The starting design is a 65-residue minibinder modelled against phosphopantetheine adenylyltransferase from Coxiellaceae, with its first strand and first helix facing the enzyme. All structures and binding effects described here are computed rather than measured, and may be mistaken.

Target sequence: MVVYPGTFDPLTQGHIDIVRRALFLFENITIACYASPIIGDRTSYLSLSERVRLIKEVFSDSPNIKVVSFKGLLVDFVKQNNTPIILRGLRSVADFDYELQLAYMNYRLSPEIETVFLSAREGYNYISGTLVREIMELGGDISSFVPVPISEWLKKRKK

Starting binder sequence: GRSPFIRVLIDVEDEHSLQEAELFERYAKRAVPRIEKEFPGEKYRLEKKVKNGIVSLNIYDITHD

Modelled complex:
Amino acid sequence: MVVYPGTFDPLTQGHIDIVRRALFLFENITIACYASPIIGDRTSYLSLSERVRLIKEVFSDSPNIKVVSFKGLLVDFVKQNNTPIILRGLRSVADFDYELQLAYMNYRLSPEIETVFLSAREGYNYISGTLVREIMELGGDISSFVPVPISEWLKKRKK
Amino acid sequence: GRSPFIRVLIDVEDEHSLQEAELFERYAKRAVPRIEKEFPGEKYRLEKKVKNGIVSLNIYDITHD
Repeated sequence: MVVYPGTFDPLTQGHIDIVRRALFLFENITIACYASPIIGDRTSYLSLSERVRLIKEVFSDSPNIKVVSFKGLLVDFVKQNNTPIILRGLRSVADFDYELQLAYMNYRLSPEIETVFLSAREGYNYISGTLVREIMELGGDISSFVPVPISEWLKKRKK
Repeated sequence: GRSPFIRVLIDVEDEHSLQEAELFERYAKRAVPRIEKEFPGEKYRLEKKVKNGIVSLNIYDITHD
């Protein structure tokens, strides 16, 4: 069992591409949403409950995908699930060095934990939560960057 | 292109992580026919590399090789 951690603020087509391709490798995937309302040096755009609900709706027809939230160290959460495999997506070569550093830190905290990397495909590697949020702020159409349940909810919320 | 469809990296430090890398190799081998079923007419190849304790399992689109 594999854990795909992230902020998902919001979930994007880039995240969906990663999950769909990872299902070729793994029978079950847990999407684990960070509970913190502060993400780096910004406040989350969507509340935790909104993020979890929308992800569950997007994957509601996928019994092999579980959606949860967690707080505290990722390594502690992964150990509690008895499946110490962390799935990470890579959008660029520059991400790889940073992600290897994080994987090494997680390994040092708990040697039973392994990190698996999946490269974003061309056509999805430019999509980010930051890009989606910026387009919405400028009044643009985000429907091609996020799944329908999320685009419809975000349009309703903005009005 | 040269980028793999799937790239799995496992840092092998001990016997436990070696066994996990072998498990993921079996997952990757089984993934190839599943991918080809999903994308008829495309061909894929799994390539394993081991360097400096890192196991790299790469599934490449080889349709046009």

Along the first strand, binder F5, I6, V8, L9 and I10 cover a surface that includes target R21, L25, F96 and V116 to L118. In the helix, binder H16 and E20 lie against target E112 and E114, respectively, and binder F24 sits among target F26, I85 and V116. The target has its own F24, which is surrounded by binder F5, A31, R34, I35, E38 and F39. Each mutant is compared with its template, the best design up to that point.

## Mutant 1: V8W/F24R/A28L

Predicted binding after V8W/F24R/A28L is far worse than that of the starting template. Binder V8 and F24 originally share a hydrophobic patch around target V116, and binder A28 grazes target L25. The mutant cannot be placed reliably. Crowding or a charge on this nonpolar surface could be responsible, but the effects cannot be separated.

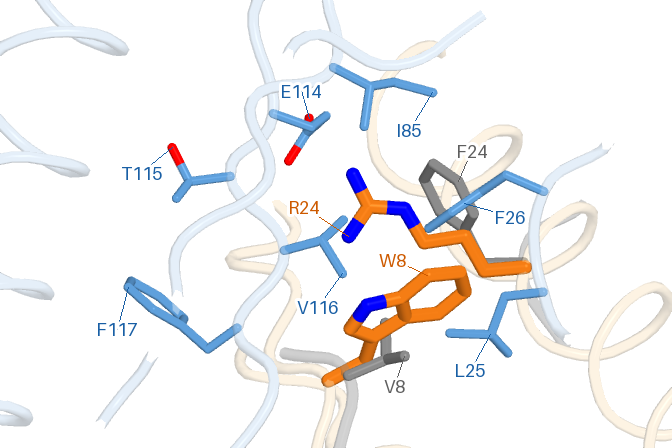
V8W and F24R laid onto the template pose near target L25, F26, I85 and V116, with old side chains gray, new ones orange and target residues blue. Throughout, dashed lines are the polar contacts of just the one model drawn; only those that persist from model to model count as bonds in the text.

## Mutant 2: E13Y

Variant E13Y behaves in the model as a greatly improved binder. The glutamate in this binder loop only brushes target Y107, whereas tyrosine packs against it. The aromatic ring probably buries surface that a flexible, charged side chain leaves exposed. E13Y enters the template.

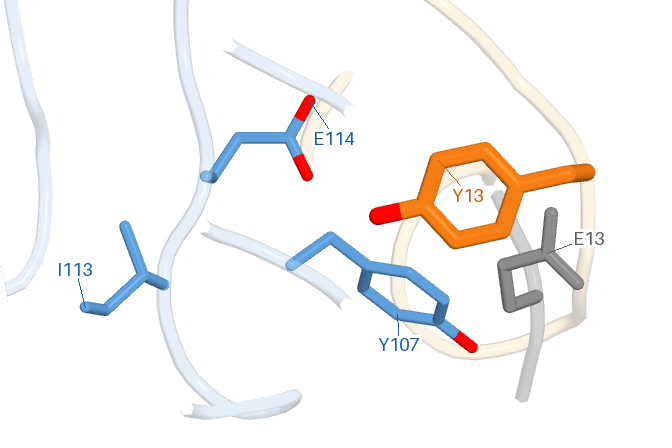
E13Y beside target Y107, I113 and E114.

## Mutant 3: R7T/D14F/Y27V

Given R7T/D14F/Y27V, the binder is expected to bind the target less well. Binder T7 keeps the backbone hydrogen bond to target S119 but not the packing, and binder V27 meets target L25 instead of F26. Binder F14 reaches target Y104 and Y107, and binder H16 also meets Y107, while binder Y13 loses it. Displacement of that favorable tyrosine contact may contribute to the decline.

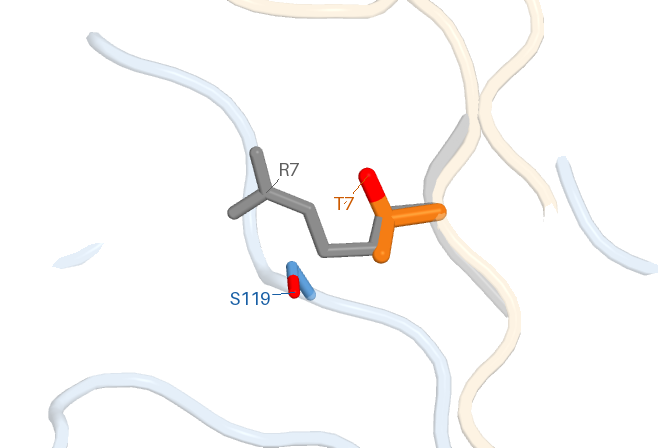
R7T next to target S119.

## Mutant 4: R7S/Y13M/E20R

Against the target, the R7S/Y13M/E20R form is predicted to perform worse than the template. Binder R20 gains a salt bridge to target E114, but binder S7 loses the backbone hydrogen bond to target S119, and binder M13 rests on target Y104 rather than Y107. The new charge pair apparently fails to offset the changes in the strand and loop.

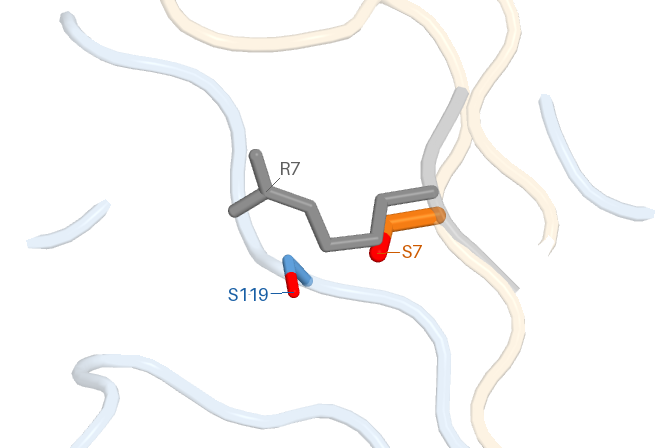
R7S with target S119.

## Mutant 5: F39W

Computed binding after F39W is worse than that of the template. Both rings at this binder loop position lie against target F24, so the contacts do not explain the difference. The larger indole may fit less comfortably among the binder side chains already gathered there.

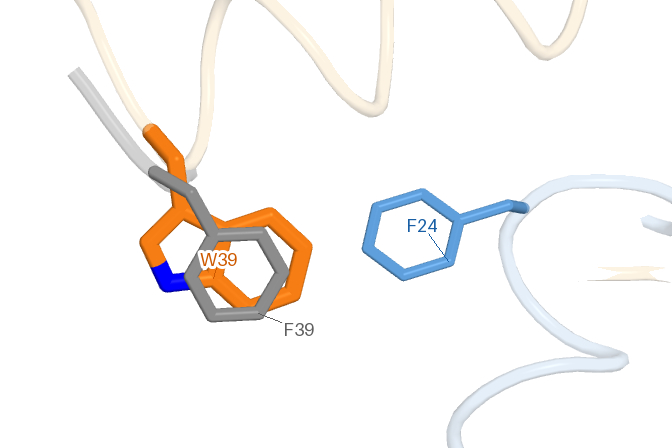
F39W beside target F24.

## Mutant 6: S17H

Variant S17H is modelled as roughly equivalent to the template. The serine in the binder helix scarcely reaches target E114, whereas histidine contacts target Y107, and binder Y13 adds a contact with target Y104. However, binder E20 now lies close to target E114, and repulsion between the acids may cancel those gains. Serine is retained.

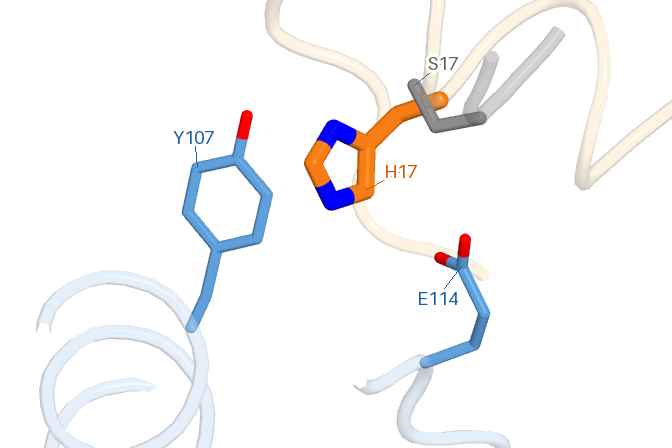
S17H near target Y107 and E114.

## Mutant 7: F5Y/E20T/N52G

With F5Y/E20T/N52G, the binder is expected to bind the target better. Binder Y5 preserves the contacts with target R21, F24 and R121, and binder position 52 makes no lasting contact in either form. Binder T20 still touches target E114 but carries no negative charge. Relief of repulsion is a plausible explanation, although no mutant isolates it. All three replacements join the template.

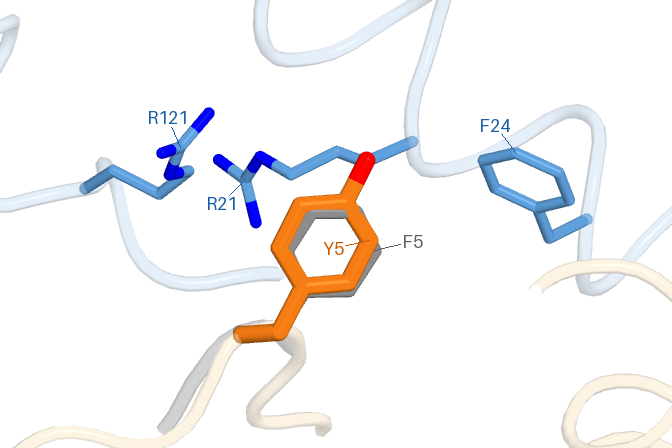
F5Y among target R21, F24 and R121.

## Mutant 8: R7Y/Y13I/R34M

The R7Y/Y13I/R34M form performs far worse than the template in the prediction, and its placement is uncertain. In the template, binder R7 pairs with target S119, and binder Y13 contacts target Y107 and hydrogen-bonds to target E114. Binder R34 bonds to the backbone of target F24 and forms a salt bridge with target E27. Isoleucine and methionine cannot supply such polar side-chain interactions, which may explain part of the loss.

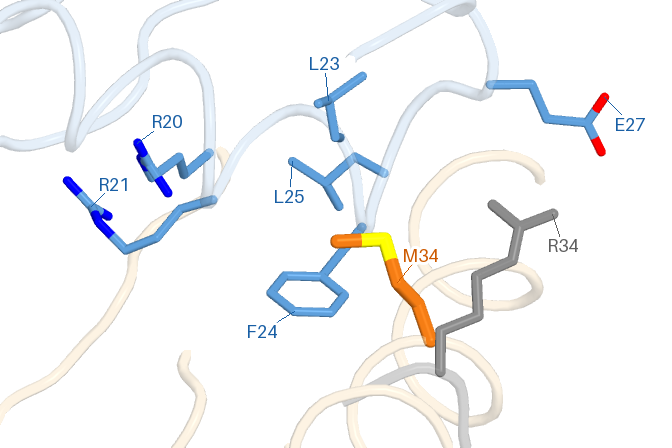
R34M laid onto the template pose near target L23, F24 and E27.

## Mutant 9: F24W/I35V/F39V

Modelled binding after F24W/I35V/F39V is far worse than that of the template, and no dependable pose emerges. Tryptophan may be too large for the site formed by target F26, I85 and V116. The two valines also offer less surface than binder I35 and F39 for covering target F24, so two hydrophobic patches may be disturbed at once.

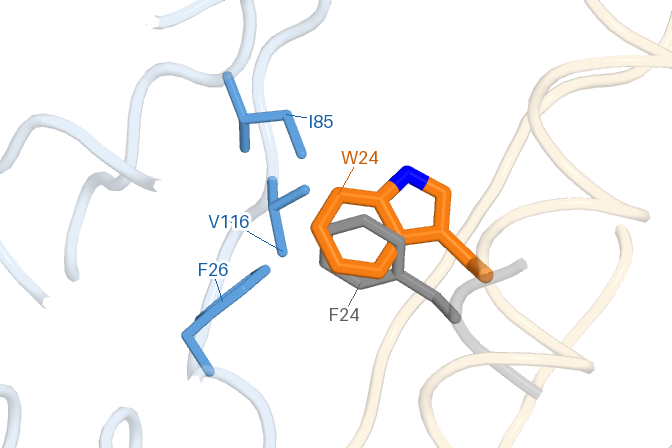
Binder F24W with target F26, I85 and V116.

## Mutant 10: D11Y

Variant D11Y is predicted to behave much like the template. Aspartate and tyrosine both rest on target L100 from the binder's first strand, and binder Y13 gains a contact with target Y104. Although a ring would seem the better partner for leucine, it brings no clear benefit and is not kept.

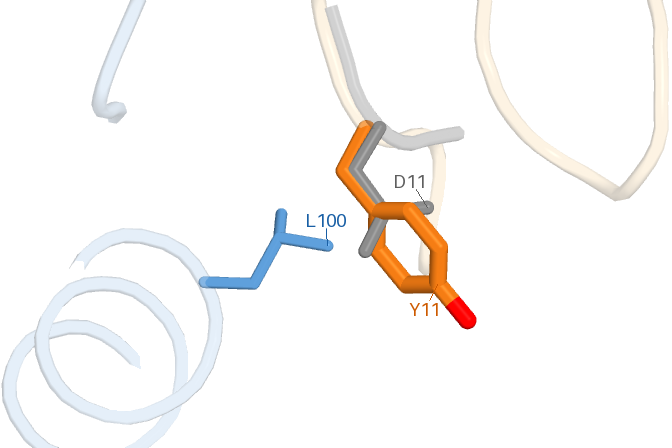
D11Y beside target L100.

## Mutant 11: R7F/D14E/H16G

If the binder carries R7F/D14E/H16G, it is expected to bind far worse, and the model finds no convincing arrangement for it. In the template, binder R7, D14 and H16 hydrogen-bond to target S119, Y107 and E114, respectively. Glycine removes the side chain that lies against target E112 and may loosen the helix, but the other replacements could matter as much.

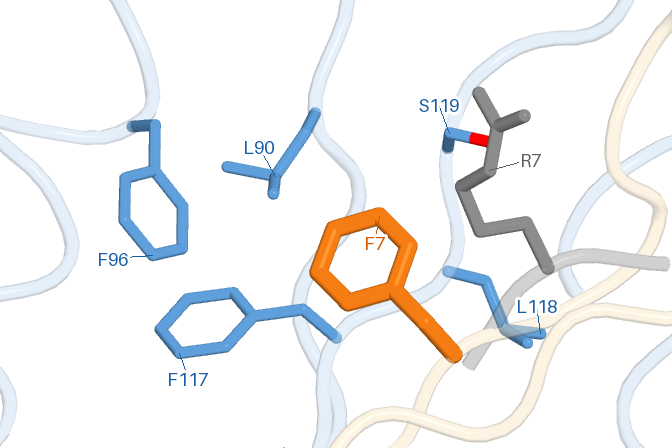
R7F near target L90, F96, F117 and S119.

## Mutant 12: A31Y

Against the target, the A31Y form is computed to perform worse than the template. The small alanine in the binder helix fits against target F24 and L25. With tyrosine, the binder adopts a different pose in which this position meets target L100, suggesting that the original site lacks room for a ring.

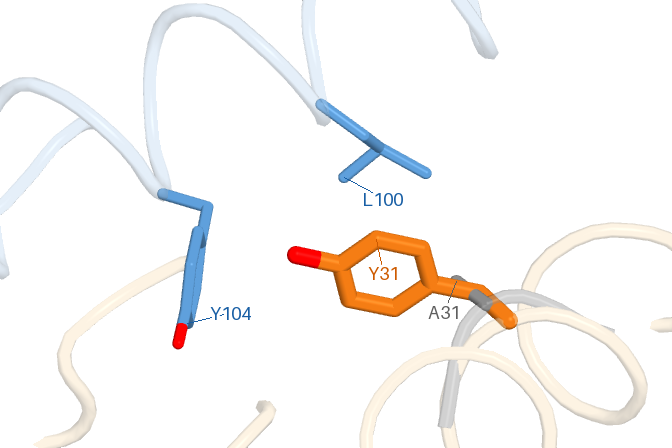
A31Y near target L100 and Y104, with the old binder laid onto the new pose.

## Mutant 13: F24M

Predicted binding after F24M is better than that of the template. Binder M24 keeps the contacts with target F26 and V116 while giving up target I85, so added contact does not account for the gain. A flexible nonpolar chain may settle into this patch more easily than a rigid ring. F24M is carried forward.

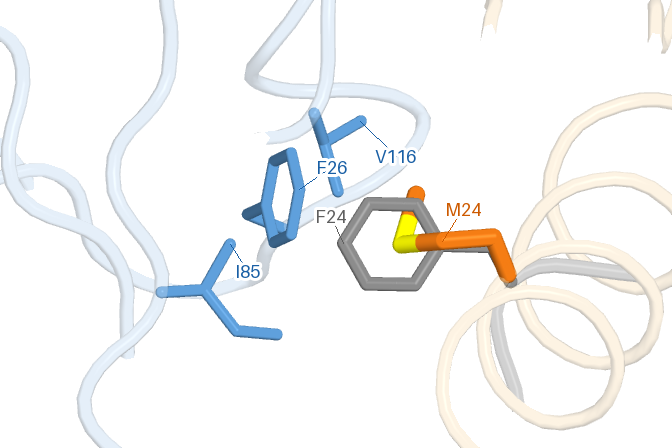
Binder F24M among target F26, I85 and V116.

## Mutant 14: M24Q

Variant M24Q behaves in the model as a severely compromised binder, with no reliable pose. Glutamine resembles methionine in length but would bring a polar amide against target F26 and V116. This single replacement therefore suggests that the site needs hydrophobic character as well as suitable size.

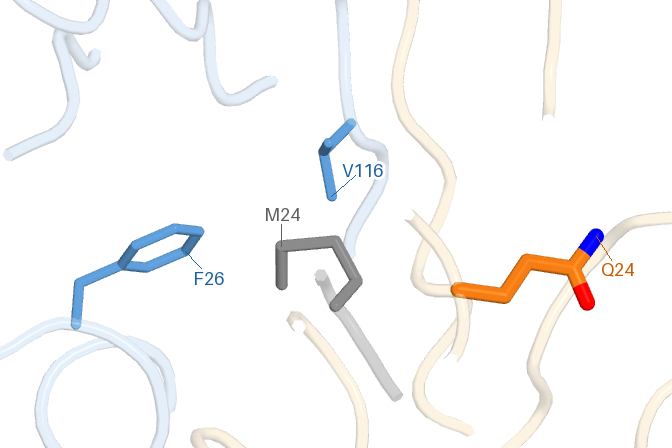
M24Q laid onto the template pose beside target F26 and V116.

## Mutant 15: Y13N/R30Y/F39M

Given Y13N/R30Y/F39M, the binder is predicted to bind far worse, and it sits differently on the target. Binder N13 loses the contacts with target Y107 and E114, binder Y30 finds no stable partner, and binder position 39 moves from the edge of target F24 to target Y104. Removing the binder's Y13 is a likely contributor, given its earlier benefit alone.

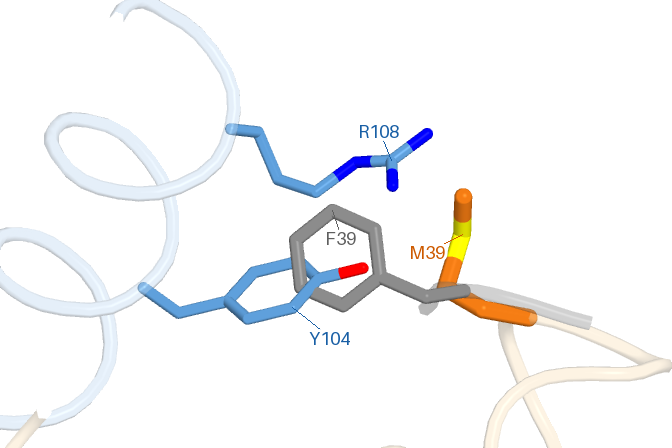
F39M near target Y104 and R108, with the old binder laid onto the new pose.

## Mutant 16: I54W

The I54W form is expected to perform on a par with the template. From the binder's third strand, isoleucine touches target F96, while tryptophan also reaches target L100 and F117. Meanwhile, binder L9 loses target F96 and binder D11 loses target L100, so the large ring seems mainly to take over its neighbors' packing. Isoleucine stays.

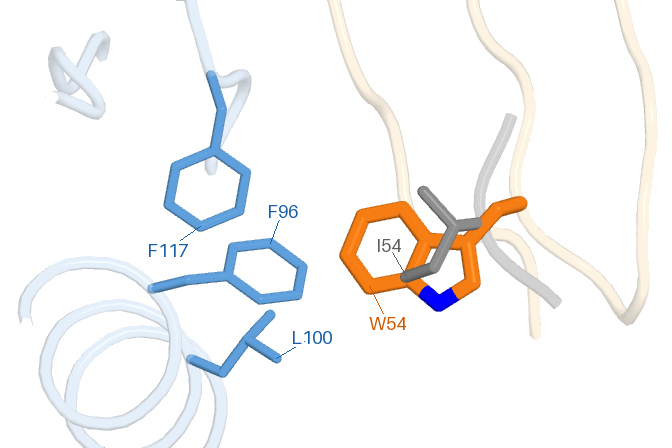
I54W with target F96, L100 and F117.

## Mutant 17: I6T/E38K/I54N

Computed binding after I6T/E38K/I54N is far worse than that of the template, and the pose shifts. Binder T6 loses target R21 and F24, binder N54 loses target F96, and binder K38 leaves target F24 to hydrogen-bond with the backbone of target L109. Binder Y5 and L9 also shed contacts. Exchanging two isoleucines for polar residues may loosen the hold of the strands.

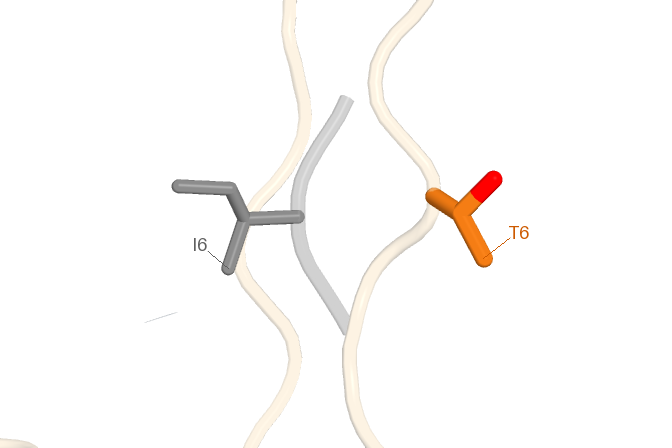
I6T with the old binder laid onto the new pose and no target residue near enough to draw.

## Mutant 18: H16P/M24V/A31G

Variant H16P/M24V/A31G is modelled as a much poorer binder. Binder P16 loses the hydrogen bond to target E114, binder V24 reaches target F26 but not V116, and binder G31 hardly meets target F24. Proline and glycine also tend to destabilize helices, so both packing and helix stability may suffer.

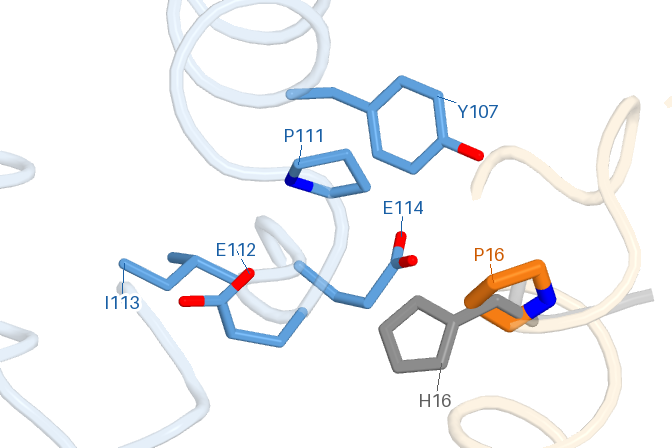
H16P near target Y107, P111, E112 and E114.

## The resulting design

The best design overall is mutant 13, which carries F5Y/E13Y/E20T/F24M/N52G relative to the start. It is predicted to bind far better than the starting design, and its interface is modelled with confidence.

Final binder sequence: GRSPYIRVLIDVYDEHSLQTAELMERYAKRAVPRIEKEFPGEKYRLEKKVKGGIVSLNIYDITHD

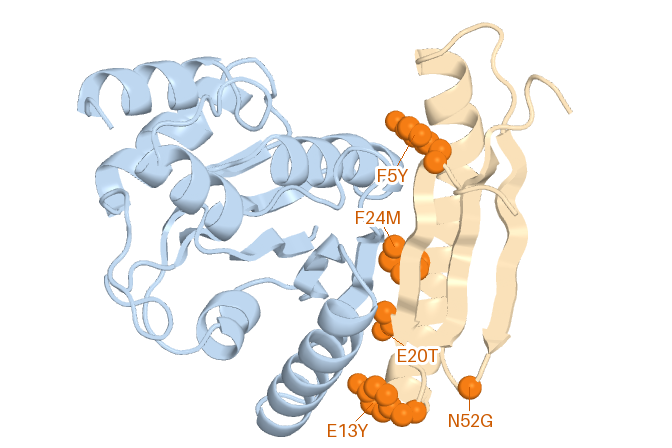
The whole final complex, with the target pale blue, the binder pale orange and side chains that differ from the start as orange spheres.

## What the predictions favor

The predictions favor a binder strand that pairs through the backbone of R7 and L9 with target S119 and F117, with an aromatic residue at binder position 5 and nonpolar residues at 6, 8, 9 and 10. Every mutant replacing binder R7 fares worse, although each has other changes. In the following loop, tyrosine at binder position 13, against target Y107 and E114, gives the clearest single gain.

Near the acidic target E112 and E114, the preferred binder has histidine at 16 and neutral threonine at 20, though the evidence for both comes from combined replacements. Binder position 24 does best with a flexible hydrophobic chain long enough to reach target F26 and V116. Around target F24, the favored arrangement is a small alanine at binder position 31, supported by binder R34, I35 and E38, with phenylalanine rather than tryptophan at 39.

Extra aromatic bulk at binder positions 11, 17 and 54 brings no clear predicted benefit. The changes to avoid are a polar residue at binder position 24, a large ring at 31, loss of the tyrosine at 13 and, less certainly, polar replacements of the strand isoleucines or proline and glycine within the helix.